A tyrosine at the very end of the target sequence, a DUF960 domain-containing protein from Bacillales, lay between the heavy and light chains of the starting antibody Fv. The site extended from there across a tryptophan-bearing strand to a cluster of acidic loop residues.

Target: MFEPNKLFYMTRAIAEELPVEHQQFIVQYILKHHQQLTDYLQIFEFYIEDDQQWFIQRQEEPERETTIFVELTTARPIERKVWIMDQVDHVMMLFPEDY

Starting Fv: VH: QVQLVQSGAEVKKPGSSVKVSCKASGYTYSIKVISWVRQAPGQGLEYLGIIFPIDGETNYNEKFKGRVTITADKSTSTAYMELSSLRSEDTAVYYCAREYRLKNIPAGIMAVWGQGTMVTVSS VL: DVVMTQSPLSLPVTLGQPASISCRSSQSVDDIDDLSRLYWFQQRPGQSPRRLIYEISNRDSGVPDRFSGSGSGTDFTLKISRVEAEDVGVYYCMQLRKMQFTFGQGTKLEIK

Structure prediction before any mutation:
């Protein structure tokens, strides 16, 4: 799942509401860690601590949770949950409400 | 194979609450996504709500919002649906259904169903 | 809100003959970025529902190849090429849109 040669697609809401820099951090994380991403649903929870951007990455099976500092250069920190779903021939980025 | 086993039939009075359980069993104990659907006697299927246990995300059919609560207990691989302020119209078979996905098949909404739980609301 | 309308609601069929069930959505399933969110379920008498078709046209494992799904936009069809006695039951279409799960009314298939 999440093989490096898959195309990444996104919902209209992601394209309009999630800053490109945040999108890029998710994509880079997936490409770096794809061998450890064994569940089709990956959860990225952006949160703010001490005015700095972080995300928690989660998957259910096997259980995996990682906390990553996001060094932003242009975008402001946000608090938002993002889902990444493997659709076999591509990967989809969406907000939970786009499900 | 994953199986969903629901709690037994219940008879309830109007104004009370019911809590139906749905336990996943088999070689995988993961309860990724649980949907709840009901069917009144002689009627069609009606969506109640969904839970994603890993992040606690829930969504409910607006018709039942305020009366339905869906929870999950990962340690027992069990999901629960609670319906409060019961009315005679809530007499139905209540089903849980699970998303099941093989690696090479896109997301499998309601792929595995429990056996159903009859809830009868009568005065 | 999405409304799913099935036709016919009652479908008597002679064994070995084809059957066709129509499902119309009040909102297109294709308007959410290539997510094909149309499903078909079978409920045999006295049993839980069973998923037959996912994402418009894909059969679940163990579903006979006499079942096929097709359609796009707002109009969808489930076909059974040769009806068998075990096919008796109620068939439902369902659309998922924005976490809103909407079933059609059901089509009761019976043997004449």
């Amino acid at each position: 799942m999440f093989e490096p040669n898959k195309l990444f697609y996104m919902t209209r809401a992601i394209a309009e509401e999630l800053p490109v820099e945040h999108q890029q951090f998710i994509v880079q994380y997936i490409l770096k860690h794809h061998q450890q991403l064994t569940d089709y649903l990956q959860i990225f929870e952006f949160y703010i601590e001490d005015d700095q951007q972080w995300f928690i990455q989660r998957q259910e099976e096997p259980e995996r949770e990682t906390t990553i500092f996001v060094e932003l250069t242009t975008a402001r920190p946000i608090e938002r949950k993002v889902w990444i779903m493997d659709q076999v021939d591509h990967v989809m980025m969406l907000f939970p409400e786009d499900y | 194979q994953v199986q969903l086993v629901q709690s037994g039939a219940e008879v309830k009075k109007p104004g009370s609450s019911v809590k139906v359980s749905c336990k996943a069993s088999g070689y995988t104990y993961s309860i990724k996504v649980i949907s709840w659907v009901r069917q009144a006697p002689g009627q069609g299927l009606e969506y109640l709500g969904i839970i994603f246990p890993i992040d606690g995300e829930t969504n409910y059919n607006e018709k039942f919002k305020g009366r339905v609560t869906i929870t999950a207990d990962k340690s027992t691989s069990t999901a629960y649906m609670e319906l409060s302020s019961l009315r005679s119209e809530d007499t139905a078979v209540y089903y849980c259904a699970r998303e099941y996905r093989l690696k090479n098949i896109p997301a499998g909404i309601m792929a595995v169903w429990g056996q159903g739980t009859m809830v009868t609301v009568s005065s | 809100d999405v409304v799913m309308t099935q036709s016919p609601l009652s479908l008597p069929v002679t064994l070995g003959q084809p059957a066709s069930i129509s499902c119309r959505s009040s909102q297109s399933v294709d308007d959410i970025d290539d997510l094909s969110r149309l499903y078909w379920f079978q409920q045999r008498p006295g049993q839980s529902p069973r998923r037959l078709i996912y994402e418009i046209s894909n059969r679940d494992s163990g579903v006979p190849d006499r079942f096929s799904g097709s359609g796009s936009g707002t109009d969808f069809t489930l076909k059974i090429s040769r009806v068998e006695a075990e096919d008796v039951g109620v068939y439902y279409c369902m659309q998922l849109r924005k976490m809103q799960f909407t079933f059609g009314q059901g089509t009761k298939l019976e043997i004449k």

All structures and binding effects here came from prediction, so they are plausible estimates rather than measurements. Numbering is sequential along each chain. Each design was made from, and compared with, the baseline, meaning the best design up to that point.

## Design 1: I31K and R37M

Heavy-chain I31K with light-chain R37M was expected to reduce affinity. In CDR-L1, R37 had hydrogen-bonded to the backbone of target D98 and Y99, whereas I31 in CDR-H1 only grazed target E60. The variant could not be placed reliably. Methionine cannot donate those bonds, a plausible cost, but neither substitution was tested alone.

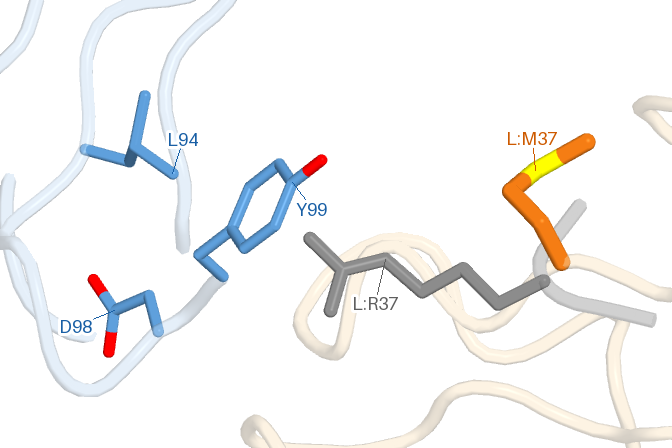
Light-chain R37M, with the old side chain gray, the new one orange, and target L94, D98 and Y99 blue. Throughout, dashed lines are the polar contacts of just the one model drawn; a bond that most other predictions lack is treated as absent in the text.

## Design 2: I54N and L96D

Predicted affinity decreased with heavy-chain I54N and light-chain L96D. I54 in CDR-H2 had rested against target I43 and E60, and L96 in CDR-L3 against target Y99. No dependable pose emerged, though making either nonpolar contact polar may have weakened the packing.

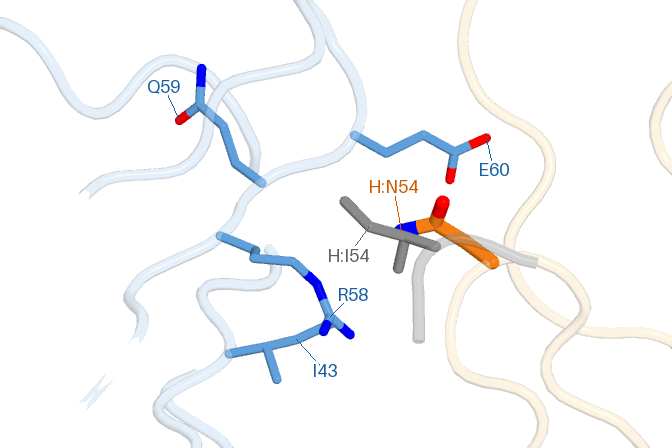
Heavy-chain I54N with target I43, R58, Q59 and E60.

## Design 3: K32Y and K98F

Combining heavy-chain K32Y and light-chain K98F was predicted to destabilize the complex severely. The lysines had formed salt bridges with target D39 and D98, respectively, which aromatic rings cannot replace. The new geometry was uncertain, as was each substitution's share of the loss.

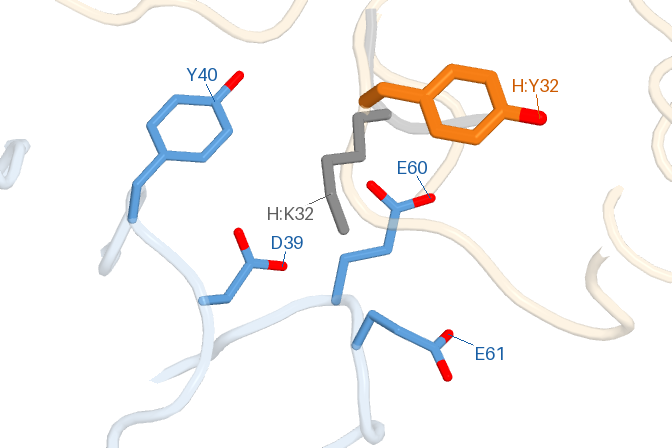
Heavy-chain K32Y, laid onto the earlier pose, with target D39, Y40, E60 and E61.

## Design 4: L35M and L96K

Light-chain L35M and L96K together were expected to enhance affinity greatly, and both entered the baseline. L35 had touched target M92, while the longer, flexible methionine also reached L94, D98 and Y99. Light-chain K96 kept the contact with target Y99, and its charge may have suited the acidic terminus. Light-chain D33 lost its hold on target T11 and R12. The gain belonged to the pair.

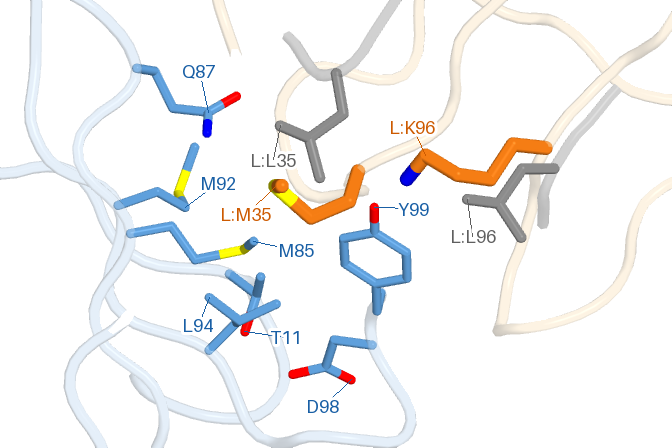
Light-chain L35M and L96K with target residues including M92, L94, D98 and Y99.

## Design 5: M99G

Light-chain M99G lowered predicted affinity. Glycine preserved the backbone hydrogen bond to target Y99 but gave up methionine's packing against W83 and Y99, suggesting that covering those rings mattered.

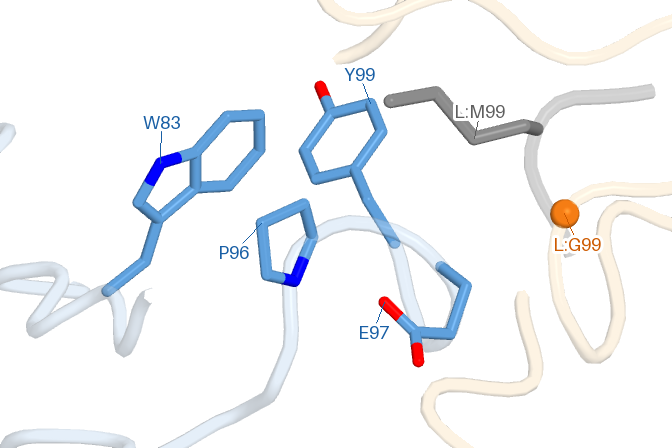
Light-chain M99G with target W83, P96, E97 and Y99.

## Design 6: K96E

With light-chain K96E, predicted affinity decreased sharply. Lysine had lain against target Y99, and the glutamate variant had no trustworthy pose. Repulsion from the target's acidic end would fit both this result and that of light-chain L96D in design 2.

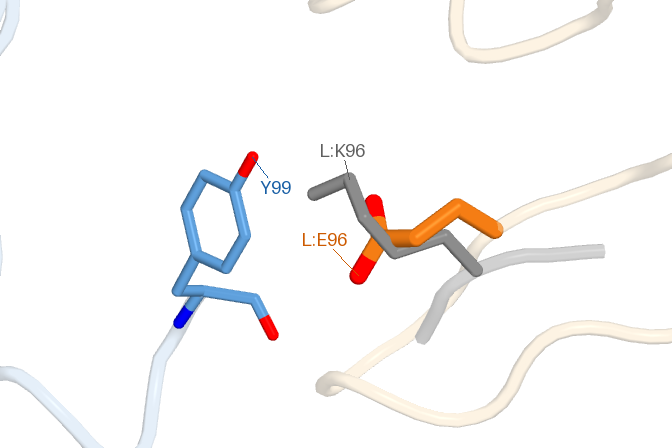
Light-chain K96E beside target Y99.

## Design 7: F52L and I54E

Heavy-chain F52L with I54E was expected to reduce affinity substantially. Leucine still touched target W83 and Y99. Glutamate retained contact with target I43 and gained a salt bridge to R58, but sat near the like-charged E60. Heavy-chain D55 also lost packing against target I43 and K81. Repulsion, the missing aromatic ring or both could have been responsible.

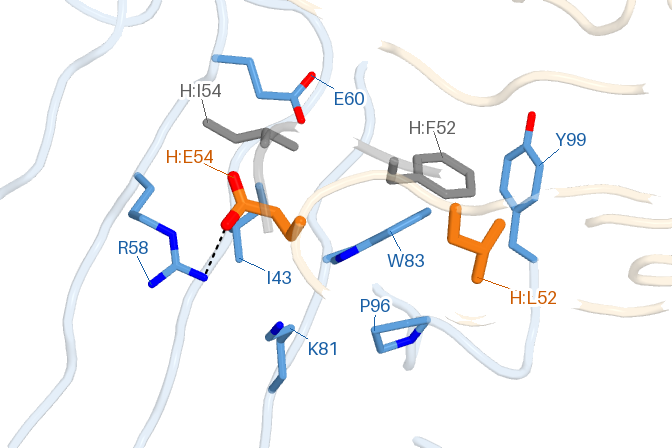
Heavy-chain F52L and I54E with target residues including I43, R58, E60, W83 and Y99.

## Design 8: K32Y

Heavy-chain K32Y alone left predicted affinity essentially unchanged and was not kept. Salt bridges to target D39, E60 and E61 gave way to packing and hydrogen bonds with E60 and E61. Heavy-chain R101 took up pairing with target D39 and E60, perhaps compensating. This cast suspicion on light-chain K98F in design 3, although the baseline differed.

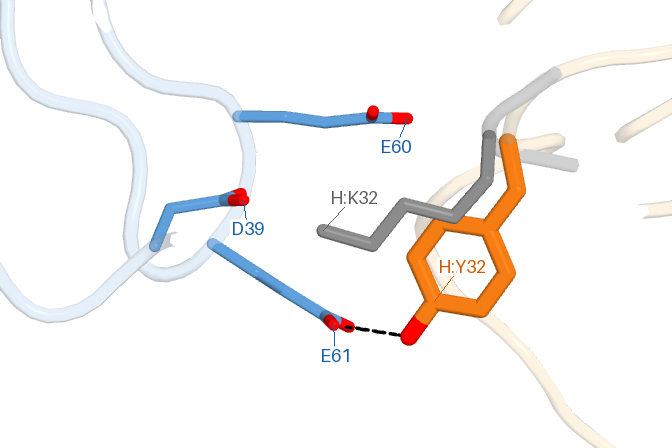
Heavy-chain K32Y with target D39, E60 and E61.

## Design 9: P106W

Heavy-chain P106W, in CDR-H3, was predicted to destabilize the complex. Proline had nestled against target V88, whereas tryptophan merely brushed Q87, and heavy-chain A107 lost contact with target Y40. The compact, rigid proline probably fitted this loop better.

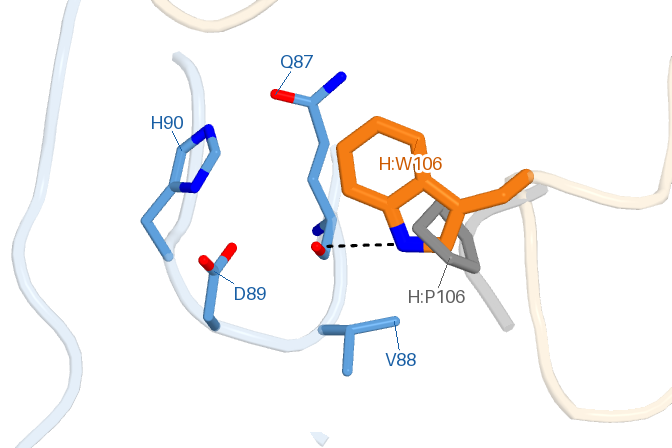
Heavy-chain P106W with target Q87, V88, D89 and H90.

## Design 10: F52Y

Predicted affinity fell steeply with heavy-chain F52Y. Both rings packed against target W83 and Y99, so the contacts did not explain the drop. One possibility was the cost of burying a hydroxyl without a hydrogen-bond partner.

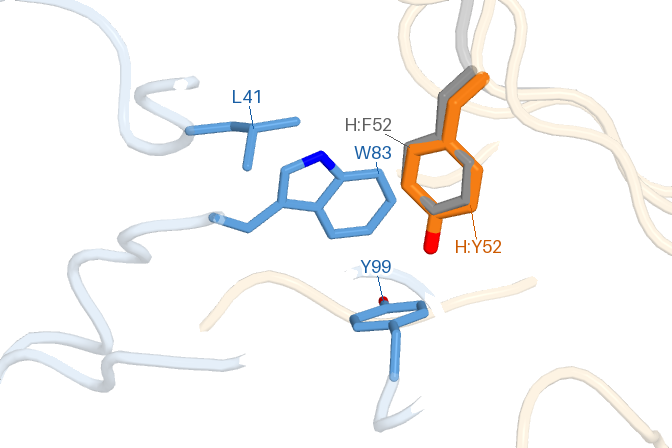
Heavy-chain F52Y with target L41, W83 and Y99.

## Design 11: E99W

Heavy-chain E99W was expected to reduce affinity greatly. This CDR-H3 glutamate had hydrogen-bonded to target Y40 and Y99, while tryptophan offered only packing against Y99. Light-chain M35 also lost contact with target L94 and D98, so the added bulk may have disturbed the neighboring interface.

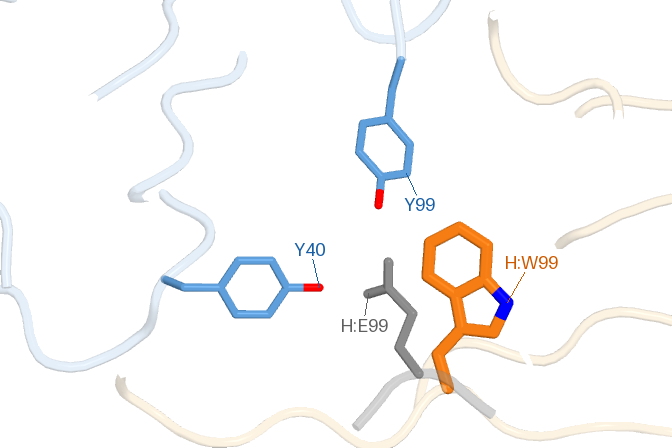
Heavy-chain E99W with target Y40 and Y99.

## Design 12: M35R

Light-chain M35R was predicted to destabilize the complex. Arginine left methionine's patch of target M92, L94, D98 and Y99 for contacts with Q87 and H90 and a salt bridge to D89. These polar interactions apparently did not repay the lost, largely nonpolar packing.

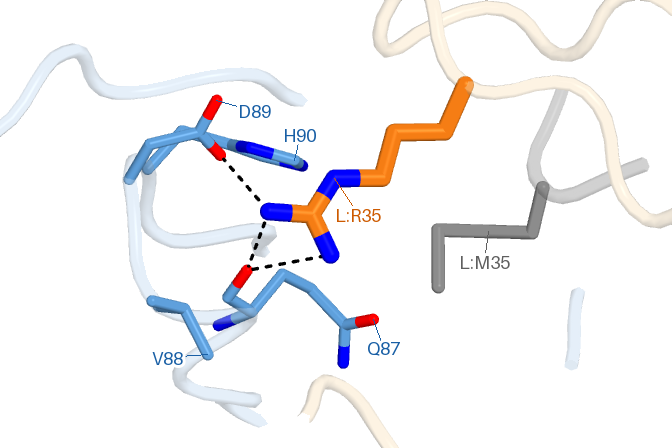
Light-chain M35R, with the old binder laid onto the new pose, beside target Q87, V88, D89 and H90.

## Design 13: K32G and P53S

Predicted affinity increased with heavy-chain K32G and P53S, and both were carried forward. Glycine traded lysine's salt bridges for a backbone hydrogen bond with target E60. Serine also hydrogen-bonded to E60, where proline had made no lasting contact, and heavy-chain R101 gained a salt bridge to target D39. The smaller, more flexible pair may have accommodated the acidic loop better, but their effects were not separated.

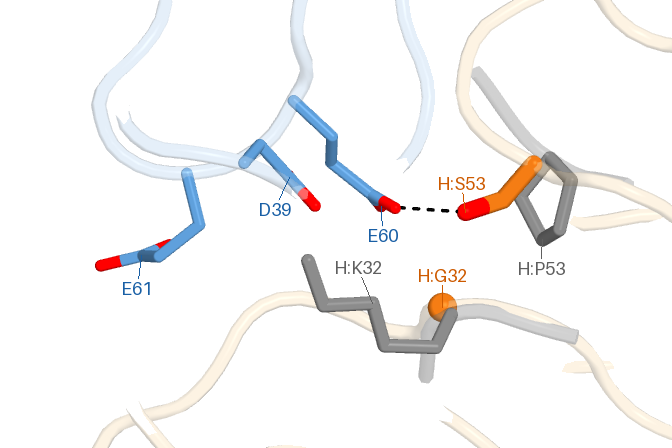
Heavy-chain K32G and P53S with target D39, E60 and E61.

## Design 14: M99K

Light-chain M99K made little difference to predicted affinity, so the baseline stood. Lysine kept the backbone bond to target Y99 and contact with E97, but lost packing against W83, P96 and Y99. A salt bridge gained between light-chain K98 and target D98 may have offset this.

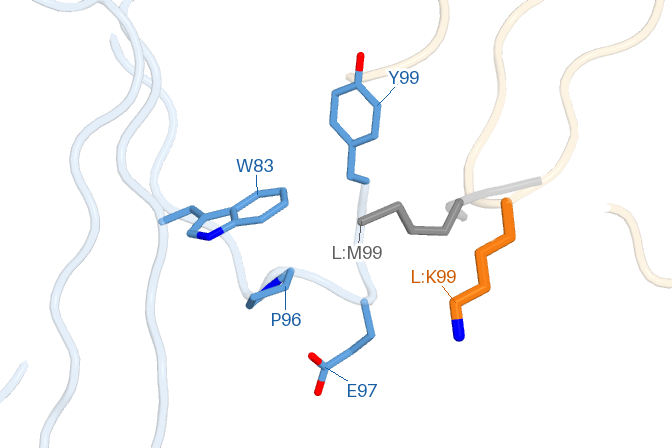
Light-chain M99K with target W83, P96, E97 and Y99.

## Design 15: L102D

Heavy-chain L102D was predicted to stabilize the complex and joined the baseline. Neither residue consistently touched the target, leaving the gain unexplained by contacts. Aspartate might have suited solvent exposure or the shape of CDR-H3 better.

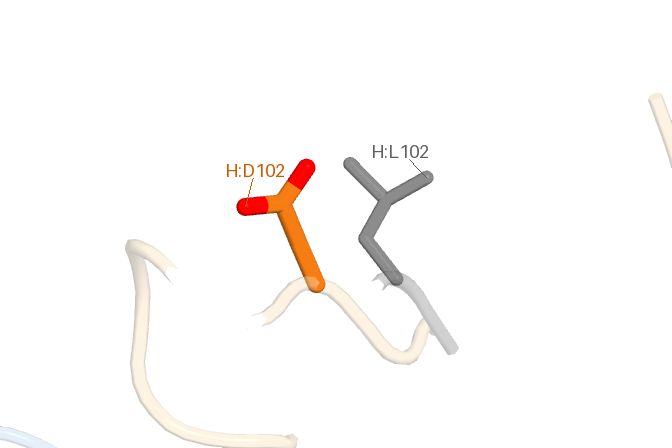
Heavy-chain L102D, with no target residue near enough to draw.

## Design 16: R101L

Heavy-chain R101L brought a large decrease in predicted affinity. Leucine still lay against target Y40 but could not form arginine's salt bridges to D39 and E60. With heavy-chain K32 already gone, arginine had probably been the main counter-charge for this acidic cluster.

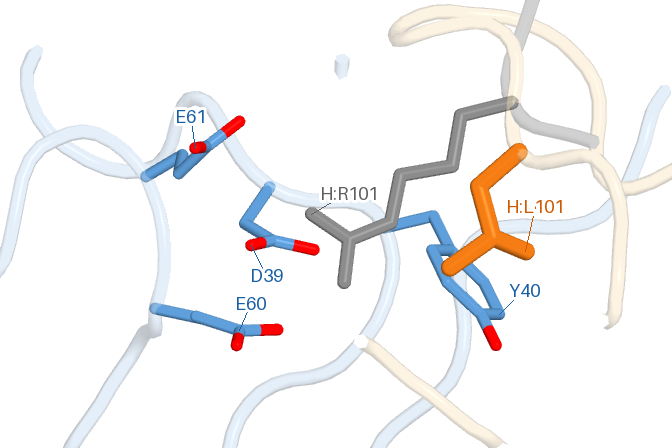
Heavy-chain R101L with target D39, Y40, E60 and E61.

## Design 17: I54V

Heavy-chain I54V was expected to enhance affinity and was kept. Valine maintained packing against target I43, Q59 and E60 while dropping the contact with R58. No new interaction accounted for the gain, though the shorter nonpolar side chain may have fitted more easily.

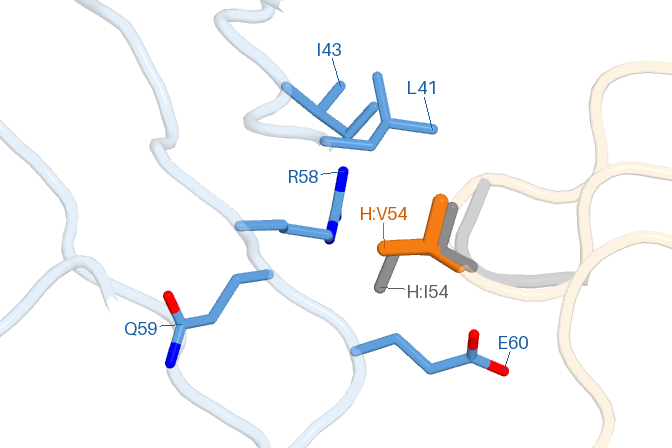
Heavy-chain I54V with target L41, I43, R58, Q59 and E60.

## The final design and what the predictions favored

Design 17 ranked best, with predicted affinity far above that of the start. It carried heavy-chain K32G, P53S, I54V and L102D, and light-chain L35M and L96K.

Final Fv: VH: QVQLVQSGAEVKKPGSSVKVSCKASGYTYSIGVISWVRQAPGQGLEYLGIIFSVDGETNYNEKFKGRVTITADKSTSTAYMELSSLRSEDTAVYYCAREYRDKNIPAGIMAVWGQGTMVTVSS VL: DVVMTQSPLSLPVTLGQPASISCRSSQSVDDIDDMSRLYWFQQRPGQSPRRLIYEISNRDSGVPDRFSGSGSGTDFTLKISRVEAEDVGVYYCMQKRKMQFTFGQGTKLEIK

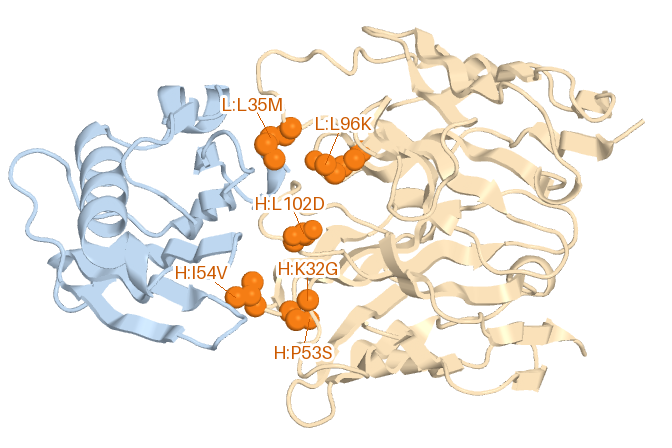
The final complex, with the target pale blue, the binder pale orange, and side chains that differ from the start as orange spheres.

The predictions favored enclosing target Y99 and W83 with both chains. That meant phenylalanine at heavy-chain 52, a hydrogen-bonding glutamate at heavy-chain 99, methionine at light-chain 35 and lysine at light-chain 96. Light-chain 98 and 99 supplied backbone bonds to target Y99, with the latter position accepting methionine or lysine better than glycine.

At target D39 and E60, the preferred arrangement was arginine at heavy-chain 101 with the glycine and serine pair at heavy-chain 32 and 53. A small nonpolar residue at heavy-chain 54 suited target I43, proline at heavy-chain 106 suited target V88, and aspartate outranked leucine at heavy-chain 102. Heavy-chain D55 and E57 paired with target K81 but were never varied.

The predictions argued against an acid at light-chain 96, arginine at light-chain 35, tyrosine at heavy-chain 52, tryptophan at heavy-chain 99 or 106, and removing the charge at heavy-chain 101. Polar residues at heavy-chain 54 and replacements for light-chain R37 or K98 also looked unfavorable, though that evidence came only from paired substitutions.